Binder variants against a GIY-YIG nuclease family protein

The target is a GIY-YIG nuclease family protein from Eggerthellaceae.

Target sequence: MQTDRRKELRDAYKSRRPDMGVVELRCTATGQHFLGITRDAAKELNSLRAKLNGGGHPNRPLQQLWSEHGENGFDFHVADTLEYENPEDVSADDLQALRDLLLAEDPEACKIWK

Starting minibinder: SEQRMAIRPLYRLIRLLRMMIRIKRIKREQEVSEEKKGVYAYLKRQYRRVKAEVMRKYRELKERGLVNEEIEELMEEAERLMRELAQ

The two are predicted to dock like this:
Amino acid sequence: MQTDRRKELRDAYKSRRPDMGVVELRCTATGQHFLGITRDAAKELNSLRAKLNGGGHPNRPLQQLWSEHGENGFDFHVADTLEYENPEDVSADDLQALRDLLLAEDPEACKIWK
Amino acid sequence: SEQRMAIRPLYRLIRLLRMMIRIKRIKREQEVSEEKKGVYAYLKRQYRRVKAEVMRKYRELKERGLVNEEIEELMEEAERLMRELAQ
């Protein structure tokens, strides 16, 4: 009984829990790719898509690639995540460390934002 | 709860261990930039603090018979990762 209730609470909590970590935009034609920290990957990818479609993203090289190749010329995905019980337990420094680790693993990757 | 208070740092310990293992495996051609030094130093400092917290809380709960299945599973994963990090 207690074990079942505990699993139910964890499952419900997990189903409402956004992926927290790093998202990646990759231009499929050129192989250029860009990494960004997020506390909600799905929301961030939607926000990025909207901003880039609107022409207003401050990363000029990224915006130029998006305008040239279009949304269909990019692959969006969650590059990596940090597991958490409570989202406030994940510090901004931990997320920055994850992004910087991914940049160290792939020296050709760029940041989505400066 | 006391179990939740132990579970929180266990999740962080595992996150730190996974990142440290990855940066340790990054080889010669990518080594020892100032950026890599900063990331590793940050991770190592946090790892030491969180490991101490986890071990203290785990010992306290174990002495009182309060360790549950989730805590044991997370401890086993953390120990496995610590062995991997030492390689």

All structures and binding outcomes here are computed by a model that predicts and assesses each variant's interface; none is measured.

Mutant 1 changes the starting binder by M19A and R22H. Both sit on helix 1, where M19 rests against target L82, A97, L98 and L101, and R22 lies along target L101 while forming salt bridges with D80 and E105. Predicted affinity falls sharply, and the model cannot place the binder reliably. Alanine probably leaves the hydrophobic patch unfilled, while the shorter, mostly neutral histidine pairs poorly with the acids. Their shares of the loss cannot be separated.

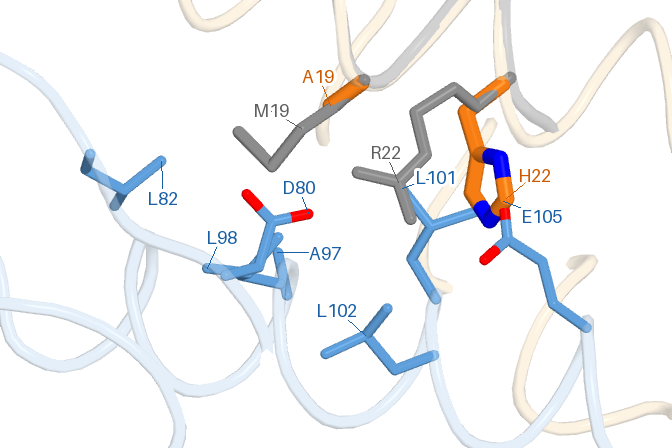
R22H and M19A overlaid on the earlier pose near target D80, L82, L98, L101 and E105, with old side chains gray, new ones orange and target residues blue. Only one of the repeated predictions is pictured each time, with dashes for its possible hydrogen bonds; the text follows the consensus of the predictions, so the two can differ.

Mutant 2 carries S1N and R15W. Binder S1, in a loop, has no lasting target contact; R15, on helix 1, touches target L82 and hydrogen-bonds to the E83 backbone. The modelled interface deteriorates. W15 lies against target L82 and D94 without that hydrogen bond, and binder M19 and V39 lose touch with target L82 and D100, respectively. The bulky ring probably costs a polar anchor and disturbs the surrounding fit.

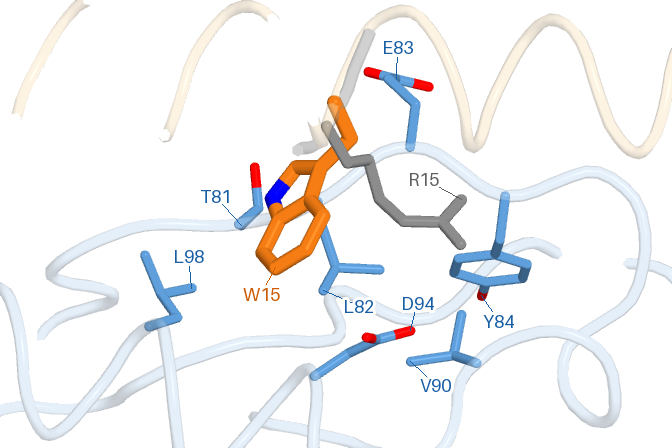
R15W beside target L82, E83 and D94.

Mutant 3 combines R22Y, at the arginine bridging target D80 and E105, with E35N, at a helix 2 position with no steady partner. Predicted affinity drops far below that of the start, which remains the incumbent, or best design so far. No dependable binding mode emerges. R22Y is the likelier cause, since tyrosine offers the acids no positive charge.

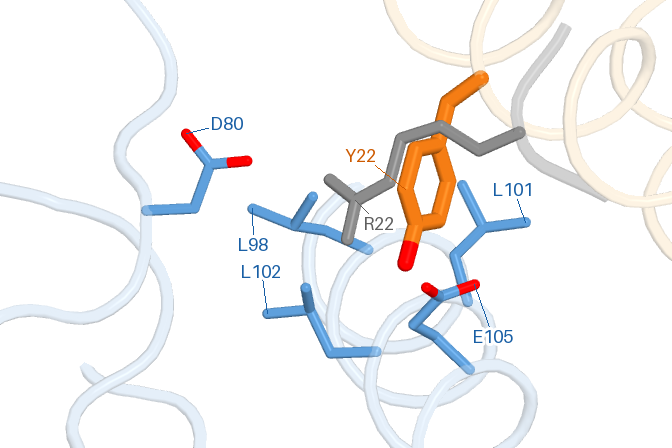
R22Y with target D80, L101 and E105.

Mutant 4 pairs R22Y with R18N on helix 1. Binder R18 forms a salt bridge with target E83, as R22 does with D80 and E105. The modelled interface deteriorates severely, leaving the binder's position uncertain. Neutralizing both arginines plausibly removes much of the attraction to this acidic surface.

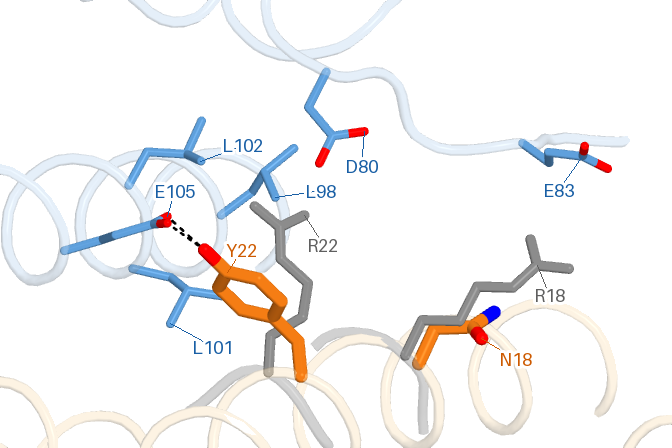
R22Y and R18N near target D80, E83 and E105.

Mutant 5 is Y42G alone. This helix 2 tyrosine leans on target D93 and A97 and hydrogen-bonds to D94. Predicted affinity falls. G42 keeps no steady contact, and binder Y11 also parts from target E85. Loss of the ring and its hydroxyl is the likely reason, and glycine may loosen the helix as well.

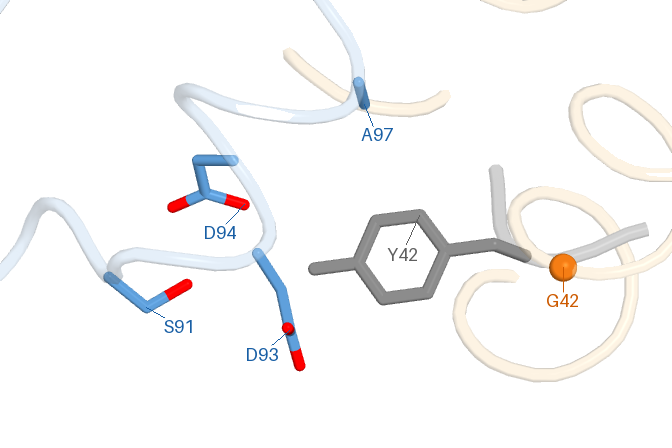
Y42G opposite target S91, D93, D94 and A97.

Mutant 6 makes the single change M19V, where methionine meets target L82, A97, L98 and L101. There is a large fall in predicted affinity, and the model finds no convincing complex. Hydrophobicity alone appears insufficient here: valine is short, branched close to the backbone and probably unable to reach across the patch as methionine does.

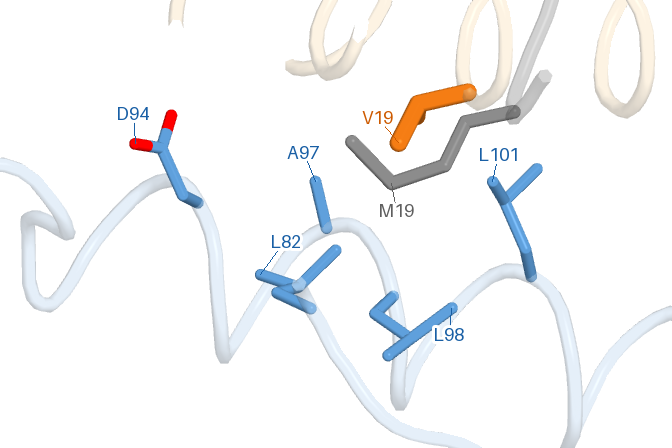
M19V facing target L82, A97, L98 and L101.

Mutant 7 introduces R4Y and M19E. Binder R4, early in helix 1, forms a salt bridge with target E85, and M19 covers the target's leucine patch. The modelled interface deteriorates badly, with no trustworthy contacts to inspect. Glutamate would put a negative charge on a nonpolar patch ringed by acids, and losing the R4 charge may add to the cost.

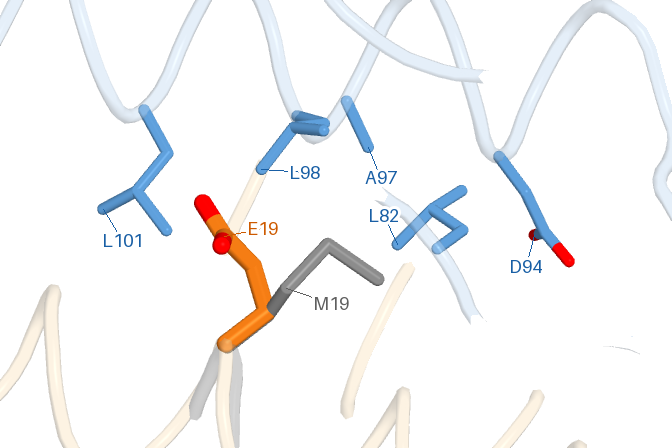
M19E superimposed on the earlier pose, with target L82, D94, L98 and L101.

Mutant 8 has R15M and Y42I, replacing side chains that hydrogen-bond to the target's E83 backbone and to D94, respectively. Predicted affinity falls steeply, and the docking is unresolved. Neither new side chain can donate a hydrogen bond, so each helix plausibly loses a polar anchor.

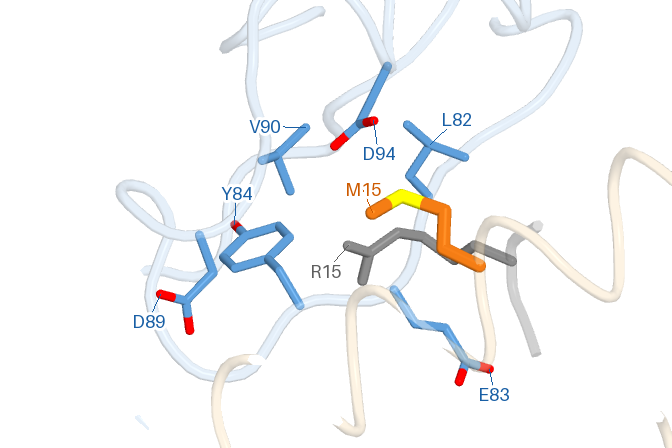
R15M next to target L82, E83 and D94.

Mutant 9 joins R22F to Y42L. In the incumbent, R22 pairs with target D80 and E105, while Y42 meets target D93, D94 and A97. The modelled interface deteriorates greatly, and no clear arrangement of the chains remains. Nonpolar replacements probably cannot satisfy the carboxylates at either site.

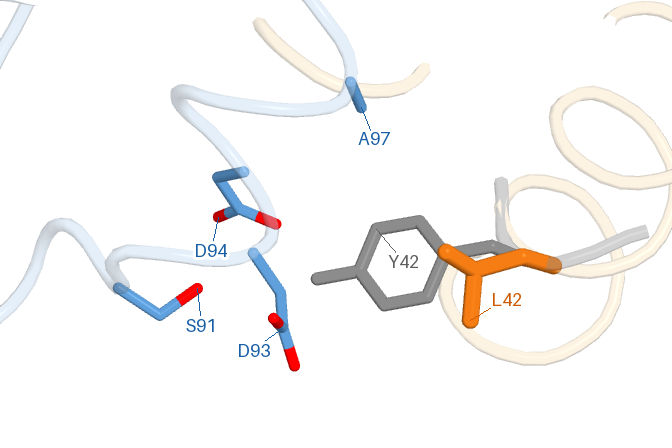
Y42L laid over the earlier pose, near target S91, D93, D94 and A97.

Mutant 10 contains R12F and R22F, both on helix 1. R12 forms a salt bridge with target D94, and R22 with target D80 and E105. A steep fall in predicted affinity follows, with the binder's placement in doubt. Every mutant lacking R22 fares this way, suggesting that its charge and reach matter, although it is never changed alone.

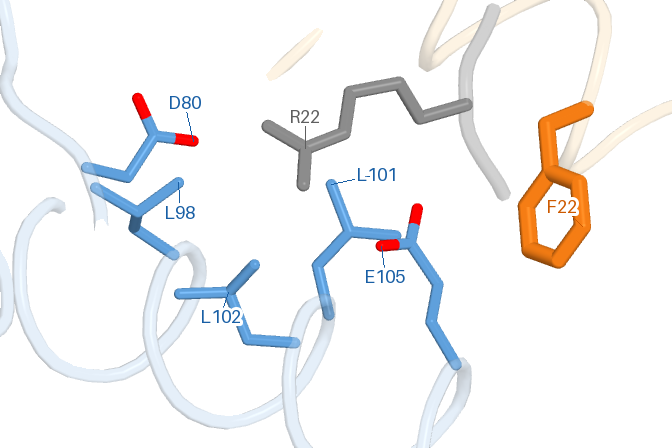
R22F among target D80, L101 and E105.

Mutant 11 brings R15V and V39W. Binder R15 contacts target L82 and the E83 backbone; V39, on helix 2, touches target D100. Predicted affinity falls heavily, and the model settles on no reliable complex. Valine cannot supply the hydrogen bond and tryptophan may crowd the interface, so either could be responsible.

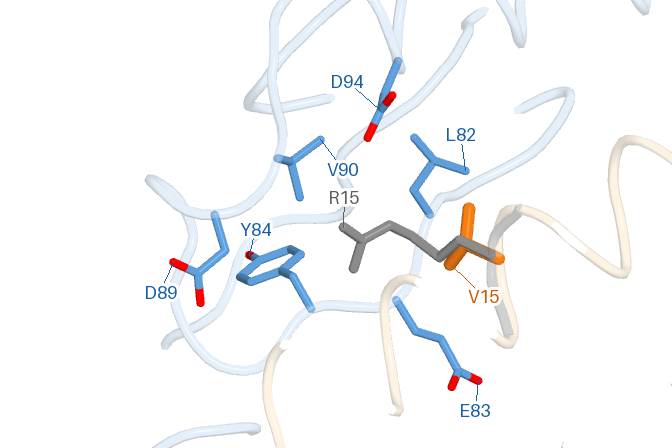
R15V mapped onto the earlier pose, with target L82, E83 and D94.

Mutant 12 carries R4W and M19E, altering the partner of target E85 and the methionine on the leucine patch. The modelled interface deteriorates sharply, and its geometry is uncertain. As in mutant 7, a carboxylate facing the target's leucines is the likelier problem.

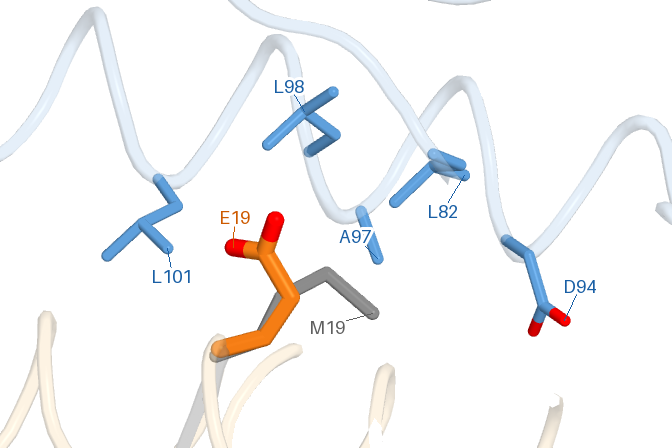
M19E set on the earlier pose, beside target L82, A97, L98 and L101.

Mutant 13 combines R15M and M19V. Both original residues touch target L82, with R15 also bonding to the E83 backbone. Predicted affinity falls a long way, and no credible binding mode appears. M19V does this by itself, so the result says little about methionine at position 15.

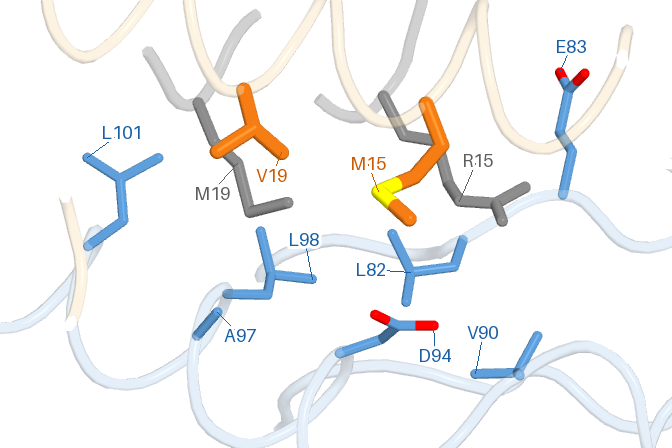
R15M and M19V with target L82, E83, L98 and L101.

Mutant 14 is K36L, at a helix 2 lysine resting against target A104. The modelled interface improves, and this mutant becomes the incumbent. L36 keeps the A104 contact, while farther away binder I7 gains contact with target E85, and binder R8 with target E85 and N86. Leucine probably suits alanine's methyl group better than a charged lysine does; the distant gains may reflect a small shift of the whole binder.

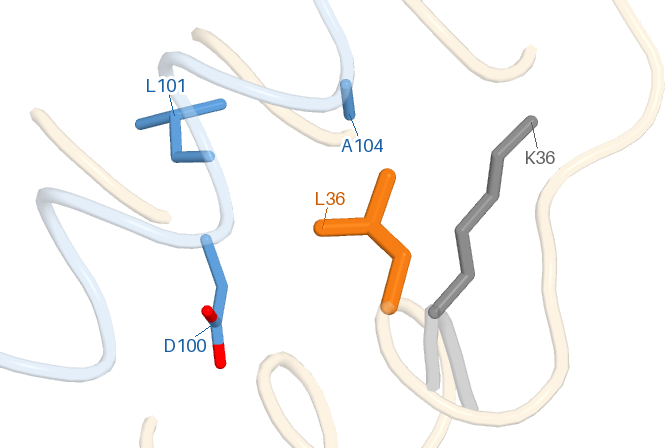
K36L near target D100, L101 and A104.

Mutant 15 adds R4I and Y11M on helix 1. In the incumbent, R4 touches target E85 and forms a salt bridge with it, and Y11 lies along target loop residues E83, Y84 and E85. Predicted affinity rises, and both changes are carried forward. I4 only grazes E85, while M11 keeps the tyrosine's partners. Binder I7 loses target E85, and binder R15 loses a salt bridge it had made with target D94. These contacts do not explain the gain, and neither change can be credited alone.

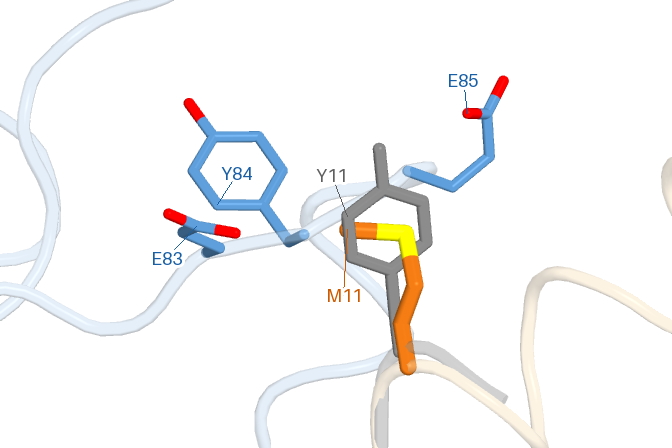
Y11M along target E83, Y84 and E85.

Mutant 16 makes I4M and L43K. Binder I4 brushes target E85, and L43, on helix 2, only just reaches target A97. The modelled interface deteriorates, so the incumbent stays. M4 now rests on E85, K43 forms salt bridges with target D93 and D94, and binder R18 gains one with target E83. However, binder L36 and V39 lose target A104 and D100, and binder Y42 loses a hydrogen bond to target S91. The new charge pairs may draw helix 2 away from a better fit.

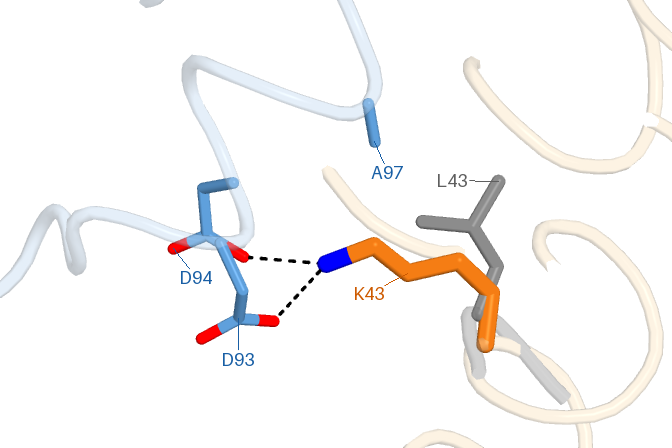
L43K opposite target D93, D94 and A97.

Mutant 17 introduces R15N and I23Y on helix 1. At this point R15 touches target L82 and hydrogen-bonds to the backbone of E83 and D89, while I23 makes marginal contact with target L101. Predicted affinity rises, and both changes enter the incumbent. N15 lies against target L82 and E83 and retains the E83 backbone bond. Y23 settles on L101, binder R22 gains packing against target E105, and binder I26 gains target L101 and A104. Asparagine seems enough to preserve the polar anchor while tyrosine extends the hydrophobic contact, though their effects are not isolated.

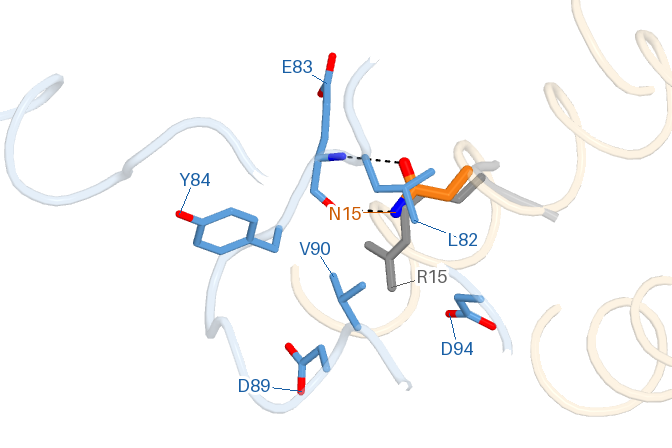
R15N beside target L82, E83 and D89.

Mutant 18 is R12K, at the arginine paired with target D94. Predicted affinity is essentially unchanged, and the incumbent keeps R12. K12 turns instead to target D89, touching it and hydrogen-bonding to its backbone, which may offset the lost salt bridge.

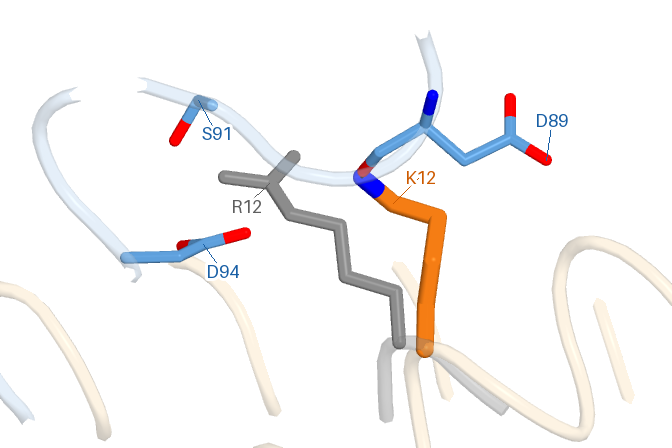
R12K with target D89, S91 and D94.

Mutant 19 has R18H and L36I. Binder R18 pairs with target E83, and L36 now touches target D100, L101 and A104. The modelled interface holds about level, and neither change is kept. H18 has no steady partner, and I36 retains D100 and A104. Binder V39 picks up target L101, while binder I26 loses target A104. The R18 salt bridge appears dispensable in this setting, and the packing seems simply to redistribute.

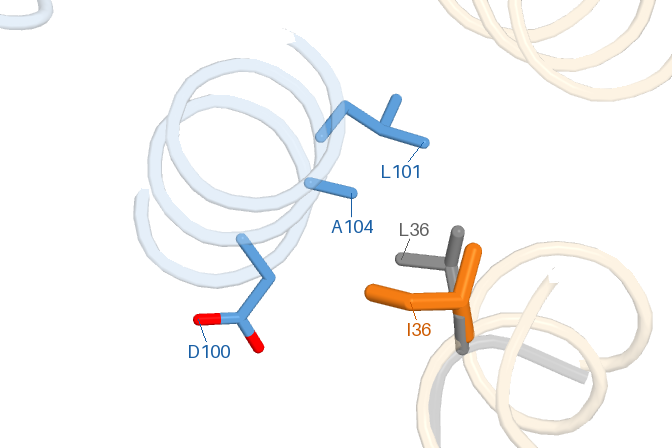
L36I facing target D100, L101 and A104.

The best design overall is mutant 17, carrying R4I, Y11M, R15N, I23Y and K36L. Its interface is confidently modelled, and its predicted affinity is far above that of the start.

Final sequence: SEQIMAIRPLMRLINLLRMMIRYKRIKREQEVSEELKGVYAYLKRQYRRVKAEVMRKYRELKERGLVNEEIEELMEEAERLMRELAQ

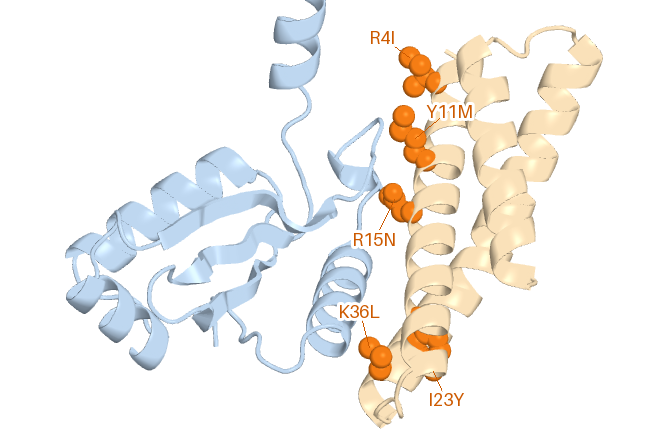
The final complex, with the target pale blue, the binder pale orange and side chains that differ from the start as orange spheres.

The predictions favor a binder that covers the target's L82, A97, L98 and L101 patch and meets the surrounding acids with positive or hydrogen-bonding groups. On binder helix 1, that means a long, flexible hydrophobic side chain at 19, as methionine provides, and apparently arginine at 22 to span target D80 and E105. Binder position 15 does best with a donor to the target's E83 backbone, such as asparagine or arginine. On helix 2, tyrosine at 42 supplies packing and hydrogen bonds to target S91 and D94, and leucine is preferred to lysine at 36. Binder I4, M11 and Y23 are favored as parts of paired changes, while position 12 accepts lysine and 18 seems tolerant.

The predictions argue against short or acidic residues at binder position 19, neutral rings at 22 and removal of the side chain at 42. Less certainly, they disfavor nonpolar replacements at 15 and 42, a bulky ring at 39, and extra salt bridges from 43 that come at the expense of helix 2 packing.